Q: The target is a DUF4259 domain-containing protein from Micromonosporaceae.

Target sequence: MGTWGPGPFDSDGARDLIDFMAQRSPDERRHAFHGIFADAMRLSDDDVDLHPSDVIAAVALIAMSVPGGPEQLGEIATEKAAAGIVAGLDPQLATEALVALAAMSVPGNDWYDTWIEDDPEGEAAQSAQAVTEVLRVFVSESDGRRAG

Starting binder: MRRRSRDSYRRAFRFYSIESYEEDRIEFIRDMREFLARLMEMAMNSDNPPNRTWIRVPIDIILDALRIMQ

A: Every structure and binding outcome here is computed, not measured.

Q: If the M32R variant were made, would it lose grip on the target?

A: Yes, its predicted grip would loosen sharply. The binder's M32, in helix 2, rests against target M41 and V99, whereas the arginine candidate finds no reliable binding position. A charge probably sits badly on this hydrophobic patch. The starting design remains the current lead.

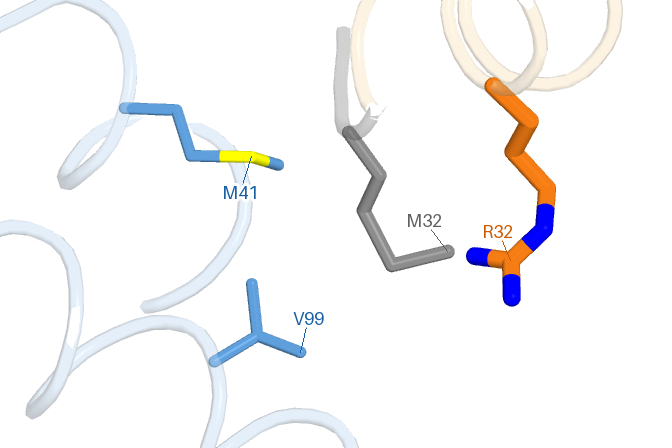
M32R overlaid on the earlier pose near target M41 and V99, with the old side chain gray, the new orange and target residues blue. These views use one predicted model apiece and draw its polar contacts as dashes; only those that persist from model to model count as bonds in the text.

Q: Can you tell me whether R2K+R6S damages the interface?

A: No, predicted binding likely holds. Neither arginine, both near the binder's N-terminus, has a lasting contact to lose. K2 makes none either, and S6 only grazes target F20. The lead is unchanged.

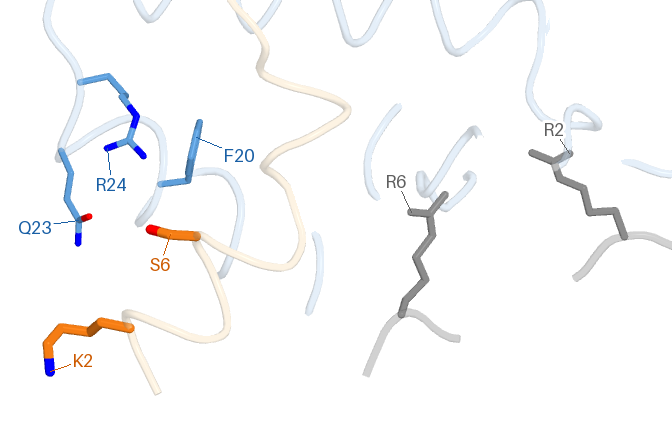
R2K+R6S, with target F20, Q23 and R24.

Q: For binding, is R3K+R14K an upgrade or a downgrade?

A: Neither; a sideways move in the prediction. Both swaps keep a positive charge in binder loops. Position 3 stays clear of the target, and position 14 loses just a faint touch on target H31. The pose shifts, and the swaps are not kept.

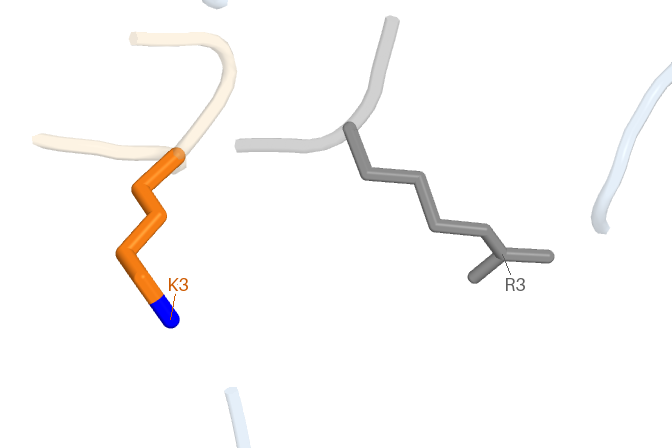
R3K, with no target residue near enough to draw.

Q: True or false: R4S would cost the binder some binding.

A: False; predicted binding is retained. This loop position loses its contact with target D49, while the pose shifts and binder W54 meets target V106. R4 looks dispensable, but the lead stands.

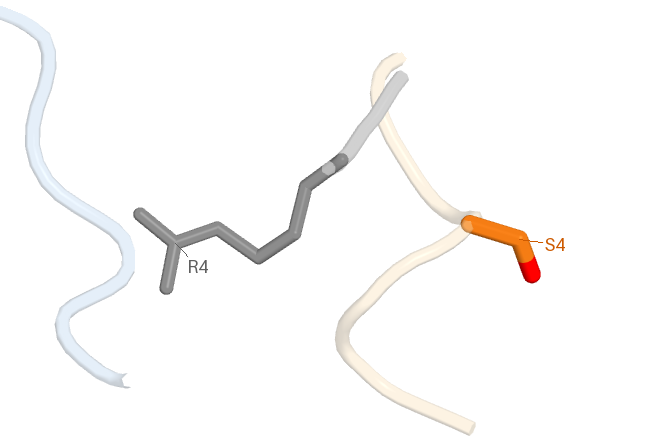
R4S, with no target residue within drawing range.

Q: Would the I61K variant lose grip?

A: Yes, its modelled grip would loosen greatly. Binder I61, in helix 3, lies against target L98 and R136. With lysine, no dependable complex emerges, plausibly because it brings a positive charge beside both a hydrophobic residue and another positive charge. I61 stays.

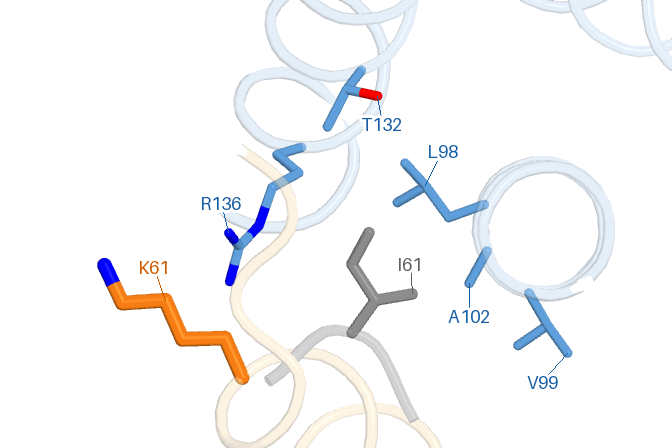
I61K overlaid near target L98, V99, A102 and R136.

Q: Does R25L+M69H damage the interface?

A: Yes, predicted binding suffers severely, leaving no trustworthy pose. Binder R25, in helix 2, only brushes target Q92, while M69, in helix 3, lies across target Q92, T95 and E96. Replacing that flexible methionine with a polar ring is the likelier cause, though neither swap is isolated. Both are dropped.

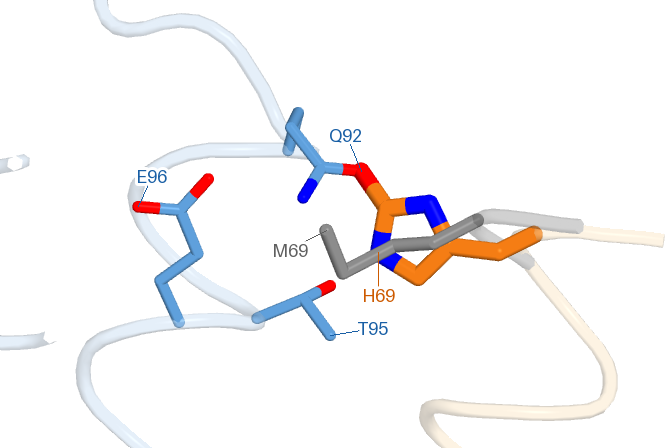
M69H, with target Q92, T95 and E96.

Q: Is S8R an upgrade or a downgrade?

A: A predicted upgrade. Serine in helix 1 has no lasting contact, but the long, positive arginine forms salt bridges with target D16 and D54, which probably explains the gain. The pose shifts, bringing binder Y9 against target F20 and I36, although binder Y21 loses its hydrogen bond to target Q92. This becomes the current lead.

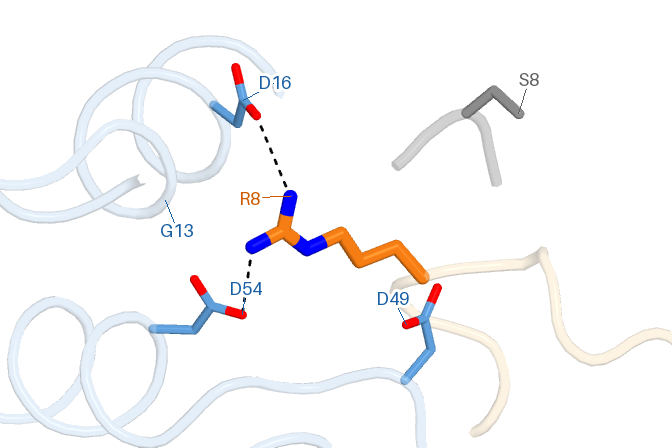
S8R, with target G13, D16, D49 and D54.

Q: True or false: E27I+F28N would cost binding.

A: True, much of the predicted binding is lost, and the pose becomes uncertain. In helix 2, E27 has no steady partner, but F28 nestles among target F37, A38, M41, E96 and V99. A small, polar asparagine probably cannot fill that largely hydrophobic site, though E27I may contribute. The lead stands.

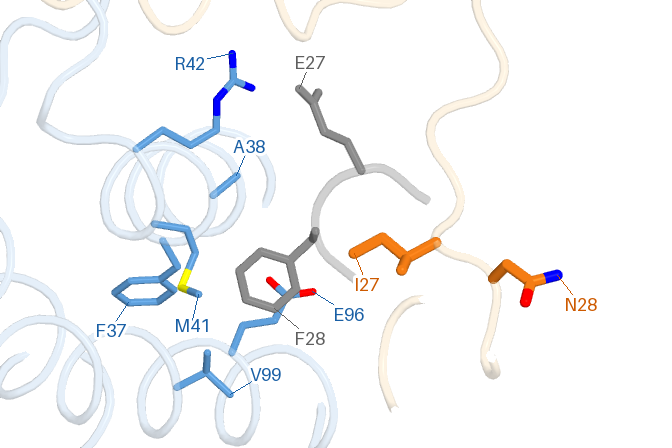
E27I+F28N overlaid near target F37, A38, M41, R42 and V99.

Q: If F13Q+M32N were made, would it lose grip?

A: Yes, its computed grip would loosen drastically. Binder F13, in helix 1, touches target F20, and M32 touches target V99. With polar amides at both, no convincing pose remains. Either loss could be responsible, and neither swap is kept.

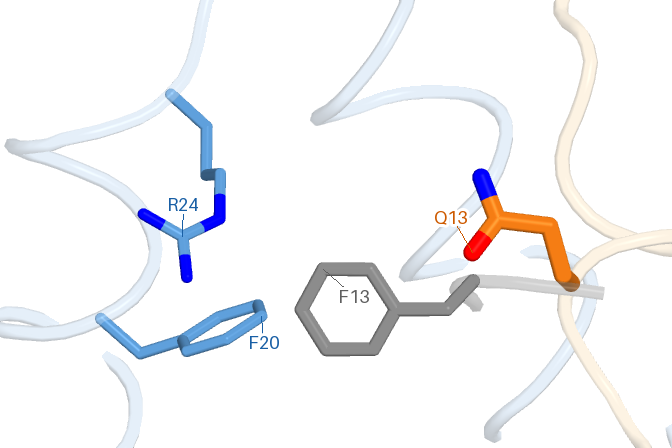
F13Q overlaid near target F20 and R24.

Q: Does Y9F+P50V damage the interface?

A: No, it likely benefits predicted binding. Without its hydroxyl, the ring at binder position 9 keeps target L17, F20, I36 and L50 and adds D16 and D54. In helix 3, valine reaches target E117 and P120, where proline had no stable contact. Either swap could supply the gain, and both enter the lead.

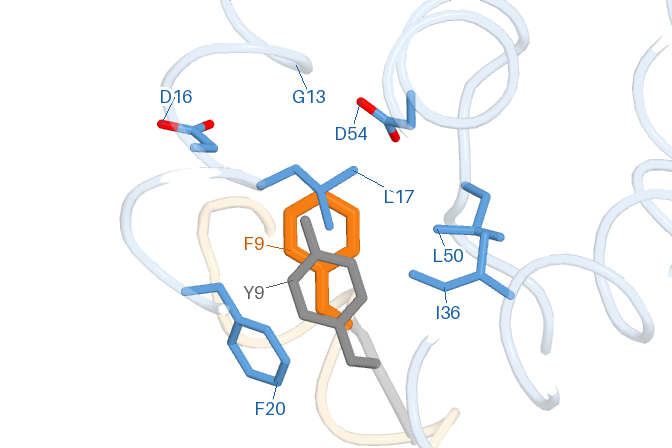
Y9F, with target D16, L17, F20, I36, L50 and D54.

Q: Is F13Y+E27D an upgrade or a downgrade?

A: An upgrade, as modelled. Binder Y13 keeps target F20 and A32, trades R24 and E28 for G35 and I36, and hydrogen-bonds to D39. The shorter D27 gives up a salt bridge to target R42. Tyrosine's ring and hydroxyl together may explain the gain, but the swaps are not separated. Both carry forward.

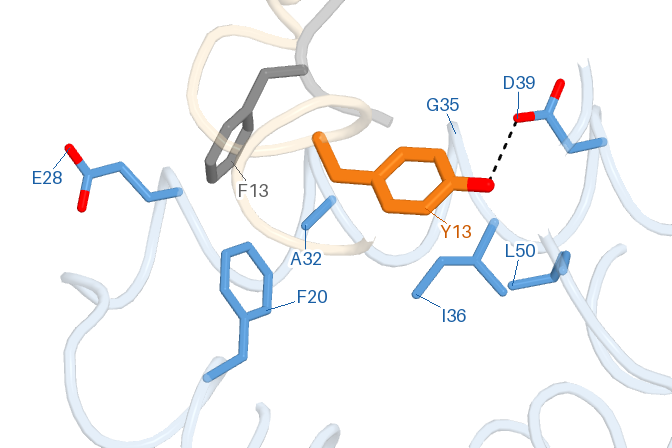
F13Y, with target F20, A32, G35, I36 and D39.

Q: True or false: F9W+Y16S would cost binding.

A: True, some predicted binding is lost. Tryptophan keeps F9's partners and adds target I36 and L50. In the binder's loop, though, Y16 covers target H31, H34 and G35, while serine offers only a backbone hydrogen bond to H31. The missing ring may be the cost, or tryptophan may be too bulky. The lead stands.

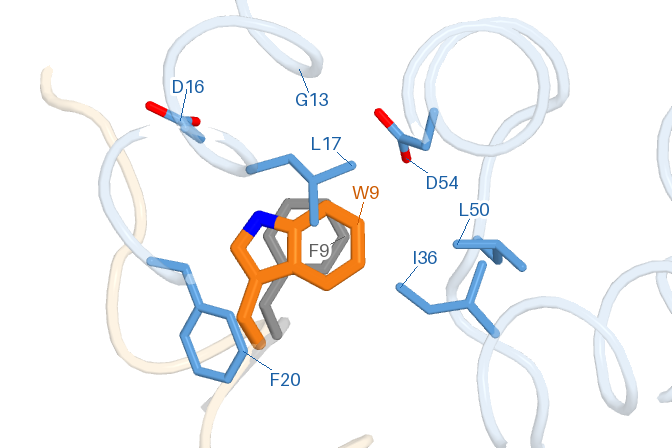
F9W, with target D16, L17, F20, I36 and L50.

Q: Would N51R+I68R lose grip?

A: No, its predicted grip would tighten. In helix 3, R51 stays against target P107 and exchanges asparagine's hydrogen bonds to Y112 and E117 for a salt bridge with E117. R68 turns a glancing contact into packing against target V139 and a salt bridge with D143. Both arginines complement acidic partners, though their shares are unknown. This is now the lead.

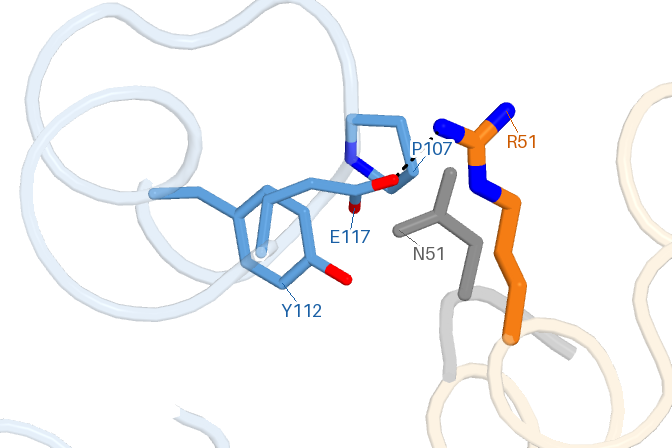
N51R, with target P107, Y112 and E117.

Q: Does Y13L+Y21M damage the interface?

A: Yes, computed binding likely suffers. Binder L13 still meets target F20 and A32 but cannot hydrogen-bond to D39. In helix 2, Y21 contacts target H34 and hydrogen-bonds to Q92 and E96, whereas methionine just rests against H31. Losing either ring or hydroxyl could matter. Both tyrosines stay.

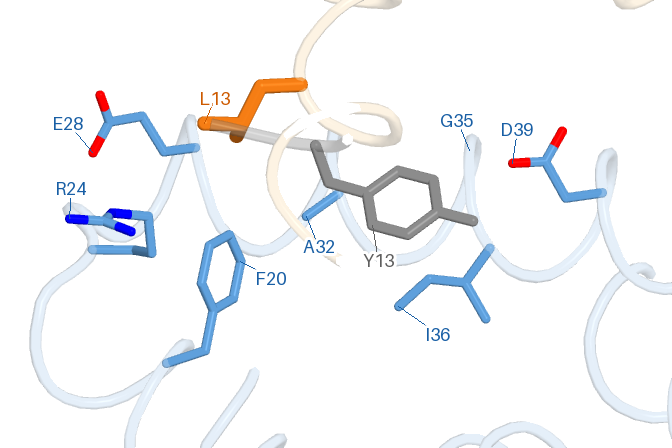
Y13L, with target F20, E28, A32 and D39.

Q: Is I18Q+I62L an upgrade or a downgrade?

A: A large predicted downgrade. Position 18, in helix 2, loses only a slight touch on target H31, and position 62, in helix 3, meets target V99 either way. Elsewhere, binder Y13 slips off target F20 and G35, but the contacts do not explain so big a drop. Neither swap is kept.

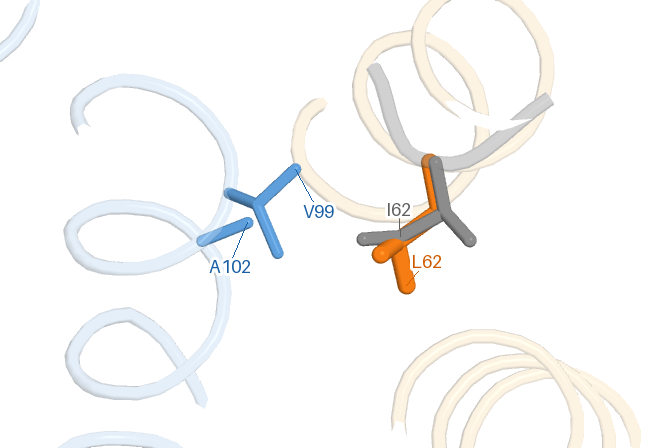
I62L, with target V99 and A102.

Q: True or false: P58A would cost binding.

A: False; it gains predicted binding. Alanine only skims target A102 and V106, which proline contacts more fully, but binder V50, R51 and W54 gain packing against target P120, E117 and A128, respectively. Restoring a backbone hydrogen-bond donor may let helix 3 settle better. P58A joins the lead.

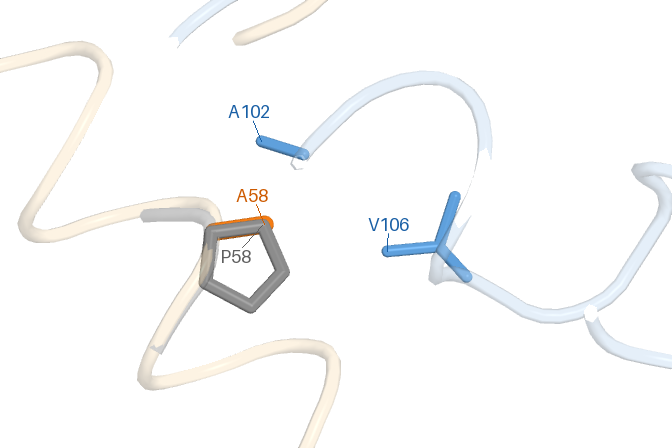
P58A, with target A102 and V106.

Q: If F9Y+R51F were made, would it lose grip?

A: Yes, its modelled grip would loosen. Binder Y9 gains target I36 but loses D16 and D54. F51 lies against target P107, Y112 and E117 but cannot form the salt bridge. The added hydroxyl, the missing charge or both may be responsible. The lead stands.

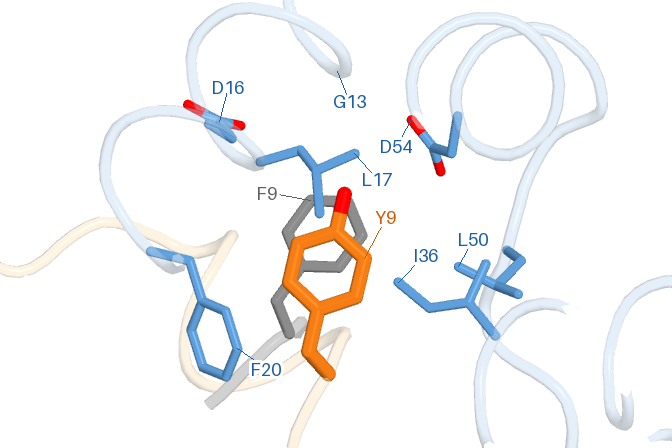
F9Y, with target D16, L17, F20, I36 and D54.

Q: Does L39G+R68E damage the interface?

A: No, predicted binding likely holds. Glycine in helix 2 gives up target V106, and E68 replaces a salt bridge with a like charge near target D143. New contacts may compensate: binder I55 meets target V106, and binder D64 pairs with target R136. The lead is unchanged.

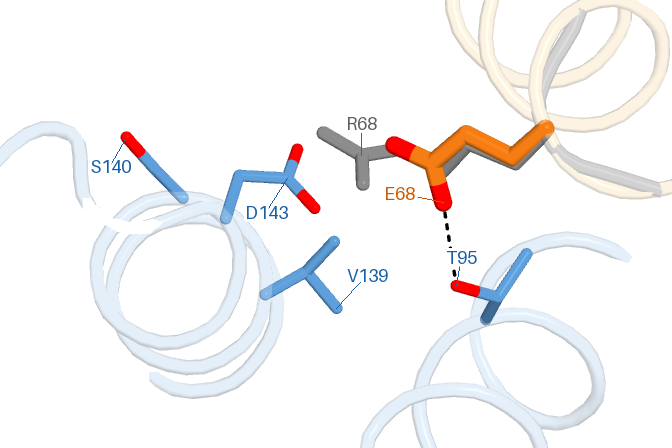
R68E, with target T95, V139, S140 and D143.

Q: Is R68L an upgrade or a downgrade?

A: Neither; predicted binding stays about level. Leucine loses the salt bridge and only grazes target T95, V139 and D143. That bridge therefore seems dispensable, hinting that N51R mattered more in the earlier pair. R68 stays.

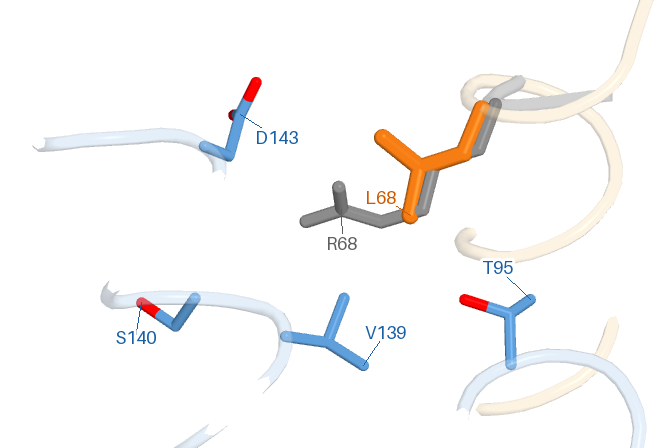
R68L, with target T95, V139, S140 and D143.

Q: Which design is best overall?

A: The current lead, carrying S8R+Y9F+F13Y+E27D+P50V+N51R+P58A+I68R. It is predicted to bind far better than the start, with a confidently modelled interface.

Final binder: MRRRSRDRFRRAYRFYSIESYEEDRIDFIRDMREFLARLMEMAMNSDNPVRRTWIRVAIDIILDALRRMQ

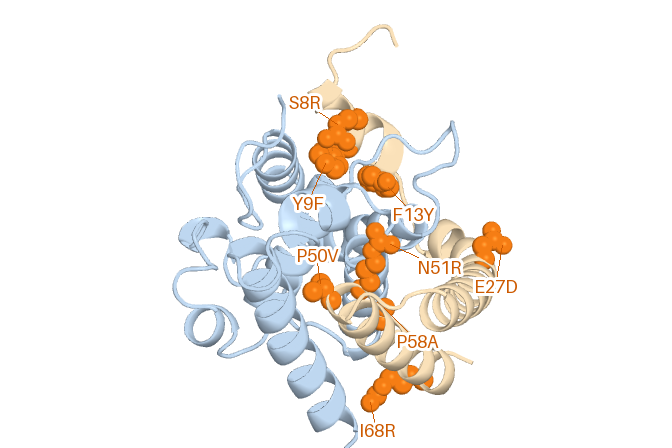
The whole final complex, with the target pale blue, the binder pale orange and side chains that differ from the start as orange spheres.

Q: What does this target want from a binder?

A: The predictions favor a hydrophobic center, with binder F28, M32, F35 and I61 covering the target surface around M41, L98, V99 and A102. Positive charge at binder position 32 or 61 is strongly disfavored.

They also favor arginine at binder position 8, beside target D49 and D54, and alanine over proline at 58, each supported by a single swap. Paired swaps suggest phenylalanine at 9 against target L17 and F20, tyrosines at 13 and 21 for hydrogen bonds to target D39, Q92 and E96, a ring at 16 beside target H31, and arginine at 51 facing target E117.

Binder positions 2, 3, 4, 6, 14, 39 and 68 tolerate the swaps tried. The predictions argue against making binder F28 or M69 polar, and against assuming that a mild-looking pair such as I18Q+I62L is harmless.